User: The target is a bacterial carbonic anhydrase.

Target sequence: MNKHNCQNIVFHCIDFRLINETNDFIKNNYGECDIVSVAGSSKEIADGNNYLLKQIEISHNLHHSVKVILIHHSDCGAYKASYQFNNSKEEKDKQVEDMLKTELIIKEKFPDMTVEKVWAELEEDNVIFSKI

Starting minibinder: DDVAAEAKELIKELKEEAAEVLDYASDDTKELIERTIDRIEKEPPNESMIDLLQTLLRFVRYLKAAADEDEAEKAKQQ

Co-folded model of the target and the binder:
């Protein structure tokens, strides 16, 4: 019998430069969430990683979550290690493609869940979050 | 019924728009799109299928917009 419920599971990158701002954003917009902090956020789901997809299954079945939140950020080391980008726009385009691909994968497997996609733009003195 | 009619129209629209981008998509992405369409066609239509169709159509349209942008950039090169 499950004794704990949360509405949301969040994927975000491990990048230390954004962790405080990301935690504040999550708290302010979604409250208590299951949290998956992994290099590149949903990158590995888009690449076919079943272990990360399993985390969503666990959250859904045991905590009764109904929403997946994907947070990707600019200047991501995991993306730059995997791909050669000529500029920041190419990197963002690839990350957005992966978020859309991940959304498709999640909805195919978990038809009663919804997905939100968030872009975190790292600026000199600030992090700006926007929905995709 | 209304769900079945909507699914049929979405599948038609999806196949037409996917055909425009599949030659430019990676093999992995092409397989995902084709597999998802094939699965949708084998199952009875319902509201979650409509949501999946709309999600897939949004993905295909993103790929098309990206491809169109790449063509526009090539046209600007001297």
């Amino acid at each position: 019998m499950n004794k704990h419920n949360c509405q949301n599971i969040v994927f975000h990158c491990i990048d230390f430069r954004l962790i405080n701002e990301t935690n504040d954003f999550i708290k302010n917009n979604y409250g208590e969430c299951d949290i998956v902090s992994v290099a590149g956020s949903s990158k590995e789901i888009a690449d076919g990683n079943n272990y990360l997809l399993k985390q969503i299954e666990i959250s859904h079945n045991l905590h009764h979550s109904v929403k997946v939140i994907l947070i990707h950020h600019s200047d991501c080391g995991a993306y730059k290690a995997s791909y050669q980008f000529n500029n920041s726009k190419e990197e963002k385009d690839k990350q957005v493609e992966d978020m859309l691909k991940t959304e498709l994968i999640i909805k195919e497997k978990f038809p009663d869940m919804t997905v939100e996609k968030v872009w975190a733009e790292l600026e000199e003195d600030n992090v700006i979050f926007s929905k995709i | 019924d209304d769900v079945a009619a909507e699914a049929k129209e979405l599948i038609k629209e999806l196949k037409e728009e996917a055909a425009e981008v599949l030659d430019y998509a990676s093999d992995d992405t092409k397989e995902l799109i084709e597999r998802t369409i094939d699965r949708i066609e084998k199952e009875p239509p319902n509201e979650s299928m409509i949501d999946l169709l709309q999600t897939l159509l949004r993905f295909v349209r993103y790929l098309k917009a990206a491809a169109d942008e790449d063509e526009a950039e090539k046209a600007k090169q001297q």

Advisor: All structures and outcomes described here are predicted computationally, not measured by experiment.

User: What does A7L/Y62F do to the binder?

Advisor: Binder Ala7, in helix 1, makes no lasting contact. Tyr62, in helix 3, hydrogen-bonds to the backbone of target Asp93 and lies against Val96, Glu97 and Leu100. The mutant ranks higher and becomes the parent sequence. Phe62 touches all four residues without the hydrogen bond, so this partly nonpolar patch may suit a plain ring. Leu7 stays off the interface, though an indirect contribution is possible.

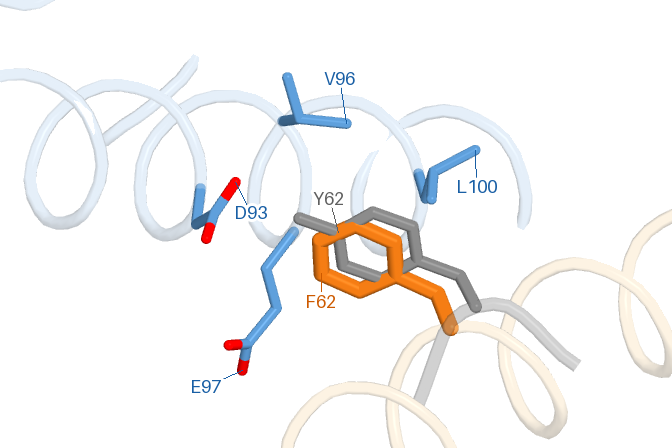
Y62F beside target Asp93, Val96, Glu97 and Leu100, with the old side chain gray, the new one orange and target residues blue. Throughout, dashed lines are the polar contacts of just the one model drawn; the text counts only contacts that most of the models share.

User: What about F62D/E69V?

Advisor: Binder Phe62 covers that patch, while Glu69 forms a salt bridge with target Lys89 and sits near the like-charged Asp93. The calculation disfavors this mutant. The binder adopts another pose, with Asp62 only grazing target Lys89 and Val69 making no lasting contact. A short carboxylate probably cannot replace a ring among nonpolar and acidic neighbors.

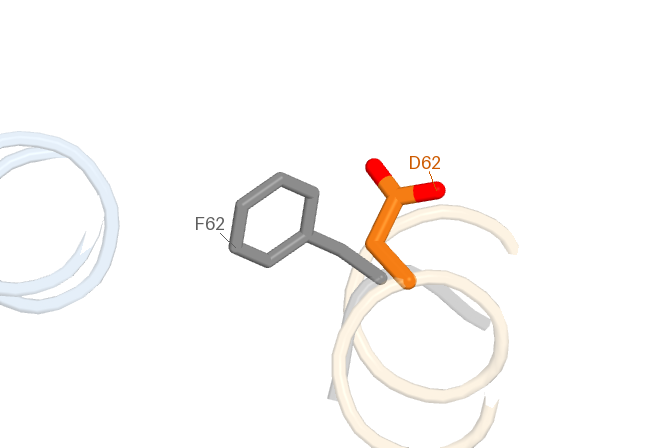
F62D, with the old binder laid onto the new pose and no target residue close enough to draw.

User: And D28F/A66L?

Advisor: Binder Asp28, in helix 2, pairs with target Lys101; Ala66, in helix 3, has no regular partner. The modelled interaction gets stronger, and this mutant becomes the parent sequence. Phe28 rests against target Asp47, Gly48 and Ile105, and Leu66 against Asp93 and Glu97. The added buried surface plausibly outweighs losing the salt bridge and binder Arg39's packing against target Glu108, though the two mutations' shares are unknown.

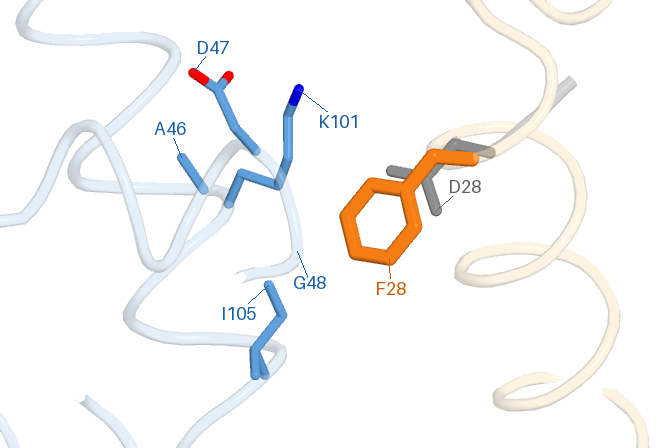
D28F with target Ala46, Asp47, Gly48, Lys101 and Ile105.

User: How does D51S/T55S compare?

Advisor: In binder helix 3, Asp51 makes a salt bridge with target Lys107, and Thr55 contacts Glu103, Leu104 and Lys107. The ranking is essentially unchanged, so the parent sequence stays. Both serines hydrogen-bond to target Lys107, and Ser55 also to Glu103. These bonds may offset the reduced packing and lost charge pairs, including binder Arg58's with target Glu103.

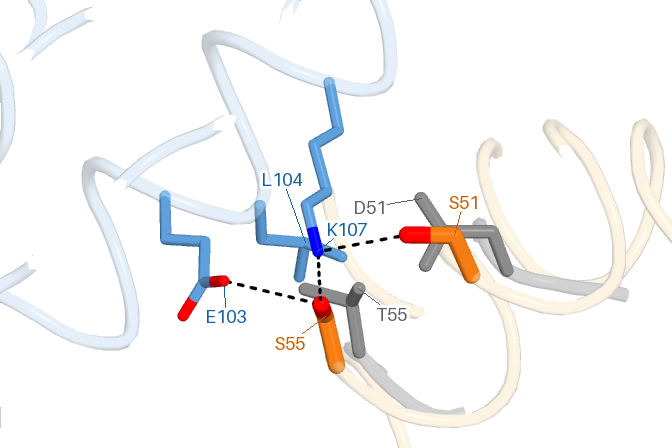
T55S and D51S with target Glu103, Leu104 and Lys107.

User: What happens with A5R/D51S?

Advisor: Binder Ala5 is off the interface, and Asp51 pairs with target Lys107. The calculation shows no real preference, and neither mutation is kept. Arg5 finds no partner, while Ser51 hydrogen-bonds to the lysine, apparently an adequate substitute for the salt bridge.

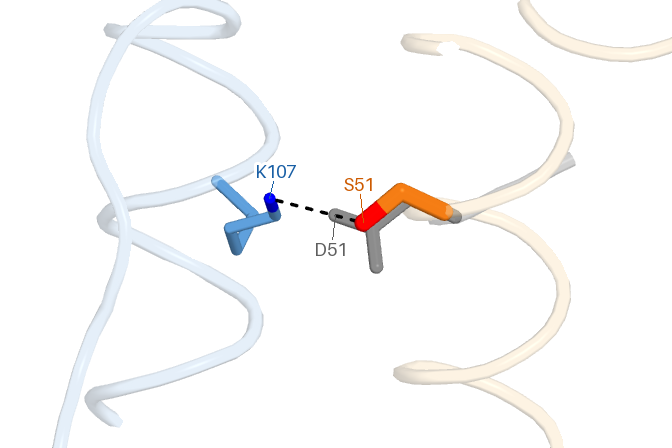
D51S with target Lys107.

User: And A25N/D51S?

Advisor: Binder Ala25 lies in a loop without a lasting contact, and Asp51 again starts paired with target Lys107. This mutant underperforms in silico. Ser51 makes its hydrogen bond and Asn25 has no partner, but binder Phe28 moves from target Asp47 and Gly48 toward Lys101, and binder Thr29 loses its hydrogen bond to that lysine. This rearrangement near the loop may be the cost.

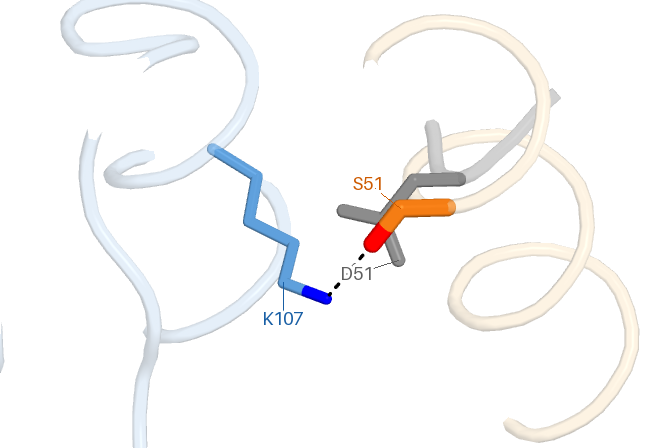
D51S with target Lys107.

User: What about D51S/Q54E?

Advisor: Binder Asp51 has its salt bridge to target Lys107, while nearby Gln54 has no regular contact. The mutant ranks about level and is not adopted. Ser51 again hydrogen-bonds to the lysine and Glu54 stays unengaged, suggesting that position 51 needs no charge.

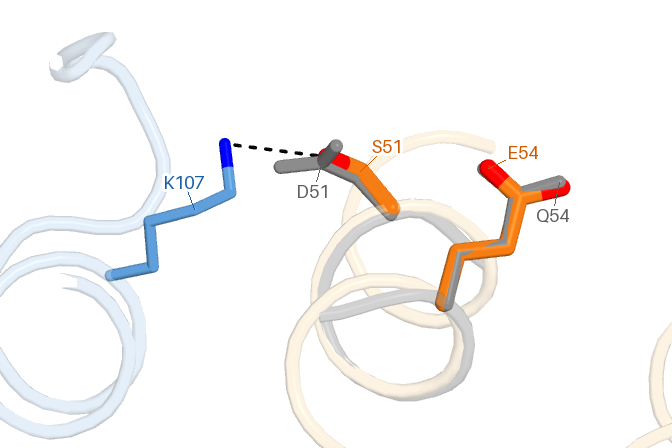
D51S and Q54E with target Lys107.

User: How does R58K/F59Y fare?

Advisor: In binder helix 3, Arg58 pairs with target Glu103 near the like-charged Lys107, and Phe59 sits against Leu100, Lys101 and Leu104. The modelled interaction gets weaker. Lys58 keeps the salt bridge and touches target Leu100, but lies near Lys117. Tyr59 retains target Leu100 and Lys101 without Leu104. Its hydroxyl may add unwelcome bulk and polarity, though neither mutation is isolated.

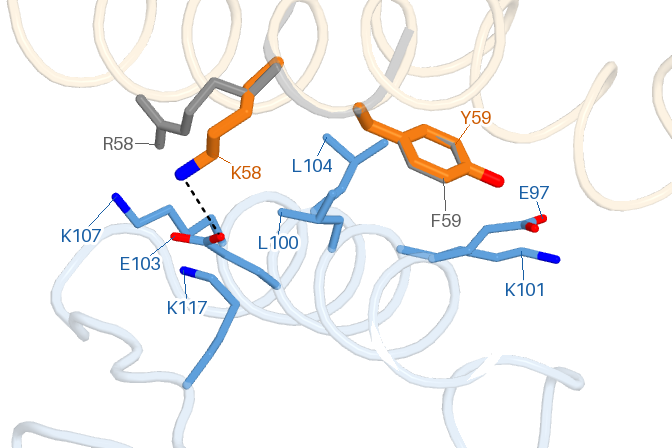
F59Y and R58K with target Glu97, Leu100, Lys101, Glu103, Leu104, Lys107 and Lys117.

User: What does F28S/T29I do?

Advisor: Binder Phe28 contacts target Asp47, Gly48 and Ile105, and Thr29 hydrogen-bonds to Lys101. The mutant ranks far lower. Ser28 merely brushes target Lys101, and Ile29 scarcely reaches Glu97. Binder Leu32 also loses target Ile105, and binder Arg39 its hydrogen bond to the target Glu108 backbone. Removing both ring and hydroxyl seems to loosen helix 2 along its length.

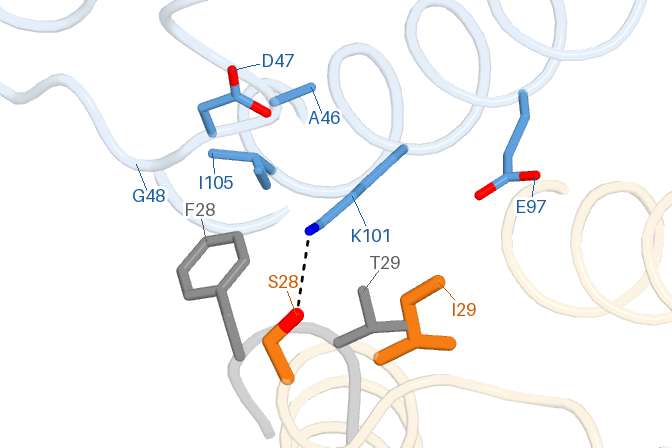
F28S and T29I with target Ala46, Asp47, Gly48, Glu97, Lys101 and Ile105.

User: And A25N/E73A?

Advisor: Neither binder Ala25 nor Glu73, late in helix 3, holds a contact. The modelled interaction hardly changes, and the parent sequence remains. Asn25 grazes target Glu97, and Ala73 has no partner. Asn25 and Ser51 have now each been tolerated in other pairings, so neither clearly explains their joint decline.

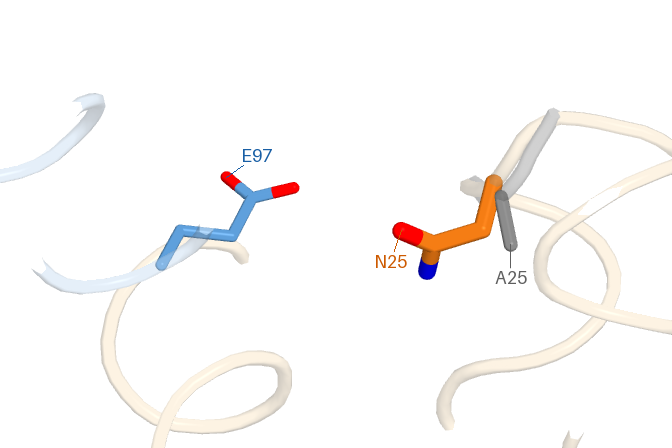
A25N with target Glu97.

User: What about S26I/T36I?

Advisor: Binder Ser26 is a loop residue with no lasting contact; Thr36, in helix 2, lightly touches target Leu104 and Glu108. The calculation strongly disfavors this mutant. No reliable binding arrangement emerges, so there are no contacts to interpret. A branched, nonpolar residue at 26 might disturb the loop leading into helix 2.

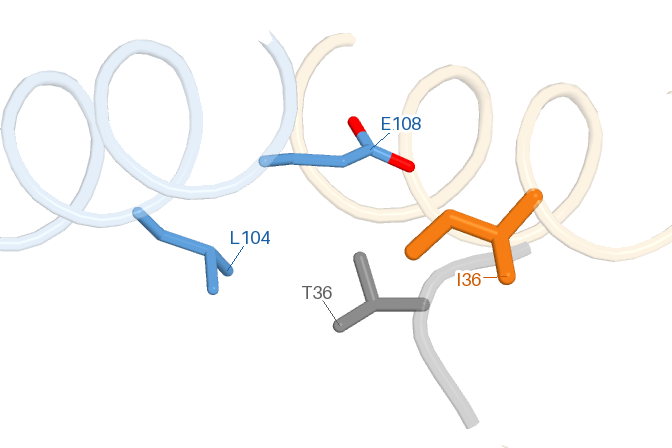
T36I with target Leu104 and Glu108, the mutant laid onto the earlier design's pose.

User: How does S48E/F59W compare?

Advisor: Binder Ser48, early in helix 3, just reaches target Pro111, and Phe59 contacts Leu100, Lys101 and Leu104. The mutant underperforms badly in silico. Glu48 settles against the proline and Trp59 keeps all three partners, so the contacts do not explain the drop. The larger ring may fit poorly.

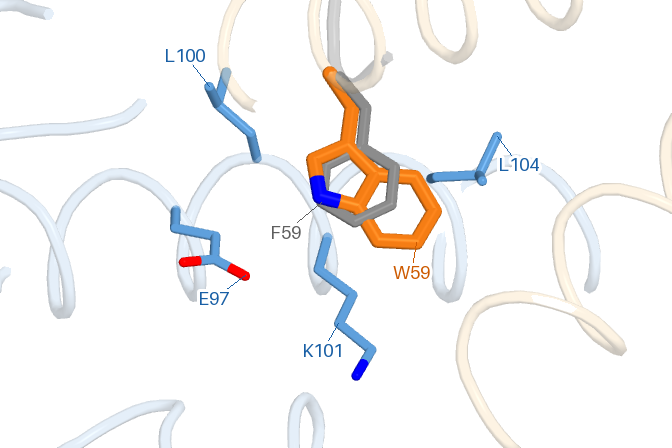
F59W with target Glu97, Leu100, Lys101 and Leu104.

User: And S48D/F59L?

Advisor: Again, binder Ser48 skims target Pro111, while Phe59 lies on Leu100, Lys101 and Leu104. This mutant ranks alongside the parent sequence, which is retained. Asp48 contacts the proline; Leu59 keeps target Leu100 and Lys101 but gives up Leu104. That contact therefore looks dispensable here, and excess size better fits the tyrosine and tryptophan results, although each came with another mutation.

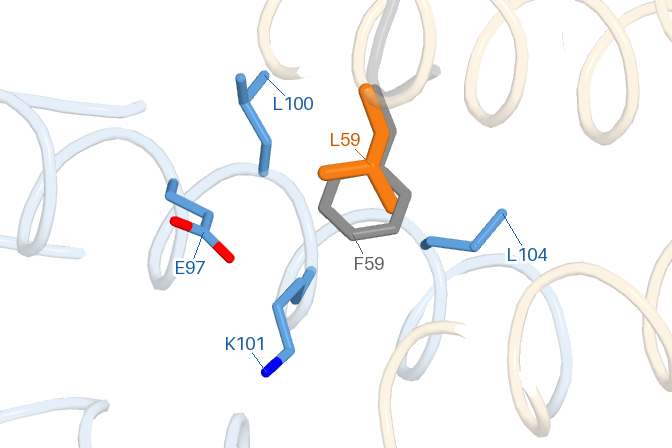
F59L with target Glu97, Leu100, Lys101 and Leu104.

User: What happens with R35W/L52I?

Advisor: Binder Arg35, in helix 2, forms a salt bridge with target Glu108, and Leu52, in helix 3, rests against Lys107 and Glu108. The mutant ranks much lower, and the prediction yields no trustworthy complex. Replacing the charge partner with a bulky ring could disrupt the fit around target Glu108, as could isoleucine's different branching; the two cannot be separated.

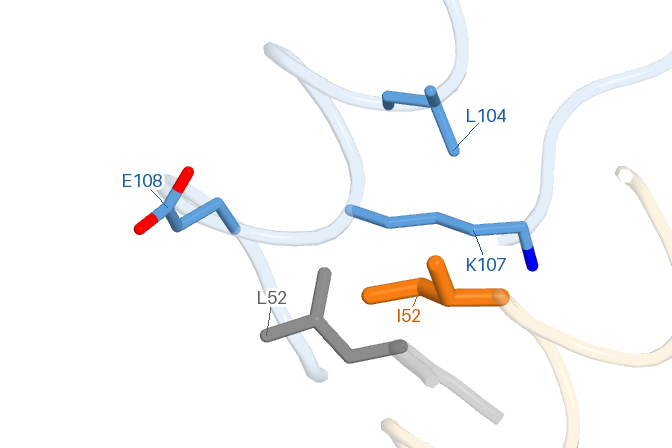
L52I with target Leu104, Lys107 and Glu108.

User: What about T36I/R58E?

Advisor: Binder Thr36 grazes target Leu104 and Glu108, and Arg58 pairs with Glu103. The calculation is about neutral, so neither mutation is carried forward. Ile36 contacts target Glu108, while Glu58 touches Leu100 despite approaching the like-charged Glu103. The salt bridge seems expendable, unless the added packing compensates. Tolerance of Ile36 also points toward Ile26 as the likelier problem in S26I/T36I.

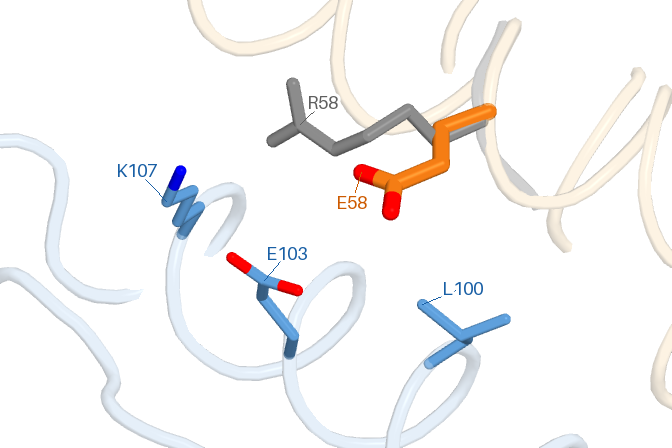
R58E with target Leu100, Glu103 and Lys107.

User: And L66R/E69Q?

Advisor: Binder Leu66 lies against target Asp93 and Glu97, and Glu69 pairs with Lys89. The ranking holds steady, and the parent sequence stays. Arg66 keeps both contacts and adds a salt bridge to target Glu97, but meets the like-charged Lys94. Gln69 has no lasting partner. Gains and losses may cancel, and the tolerated loss at 69 suggests that Asp62 drove the F62D/E69V decline.

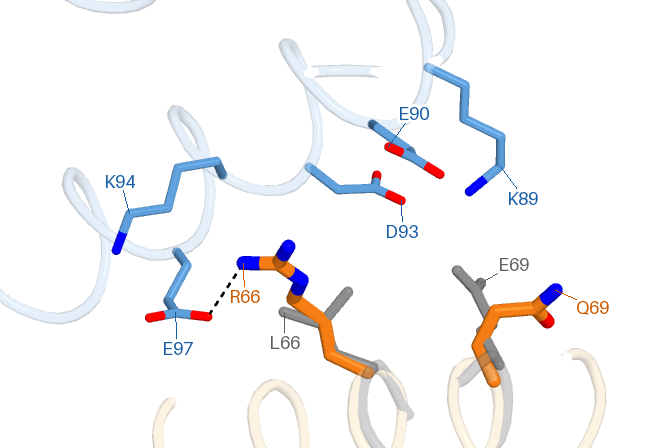
L66R and E69Q with target Lys89, Glu90, Asp93, Lys94 and Glu97.

User: How does L52G/L56T fare?

Advisor: Binder Leu52 contacts target Lys107 and Glu108, and Leu56 contacts Leu104. The modelled interaction weakens. Gly52 loses both partners, while Thr56 still reaches the leucine. Binder Arg39 and Arg58 also lose their polar links to target Glu108 and Glu103. Less nonpolar bulk, together with glycine's tendency to destabilize helices, is a likely cause.

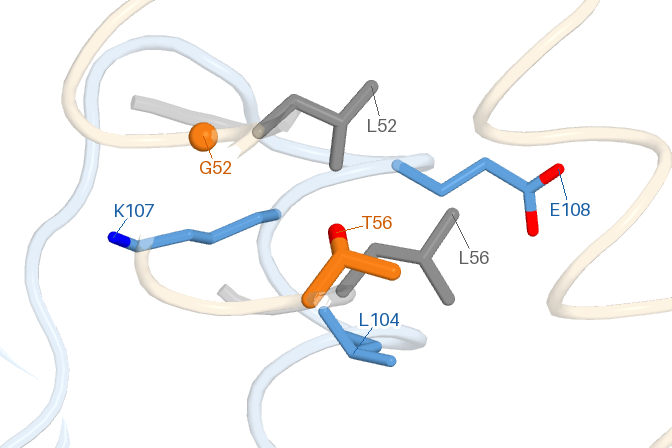
L52G and L56T with target Leu104, Lys107 and Glu108.

User: Which design is best overall, and what does this target want?

Advisor: The best carries A7L/D28F/Y62F/A66L and ranks far above the start, with a confidently predicted interface.

Final sequence: DDVAAELKELIKELKEEAAEVLDYASDFTKELIERTIDRIEKEPPNESMIDLLQTLLRFVRFLKALADEDEAEKAKQQ

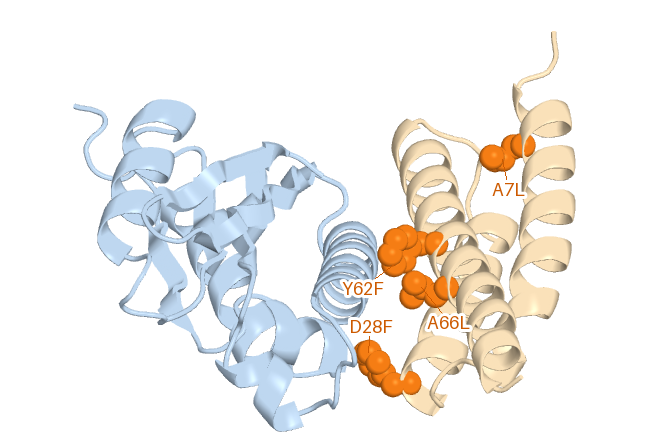
The final complex, with the target pale blue, the binder pale orange and side chains that differ from the start as orange spheres.

The predictions favor binder helices 2 and 3 laying nonpolar side chains along the target helix from Asp93 to Glu108. Because mutations came in pairs, individual preferences remain inferences.

On the binder, they favor phenylalanine at 62, over target Val96 and Leu100, and at 28, beside target Asp47, Gly48 and Ile105. Position 59 suits phenylalanine or leucine, and 66 accepts a long side chain such as leucine or arginine. Binder Leu32, Leu52 and Leu56 supply further packing around target Leu104 and Lys107. The polar links most worth keeping appear to be binder Thr29 to target Lys101, and binder Arg35 and Arg39 to target Glu108. The salt bridges from binder positions 51, 58 and 69 look replaceable.

The calculations disfavor mutants with small polar residues at binder positions 28 or 62, rings larger than phenylalanine at 59, shrunken side chains at 52 and 56, isoleucine at loop position 26, or tryptophan at 35 together with isoleucine at 52.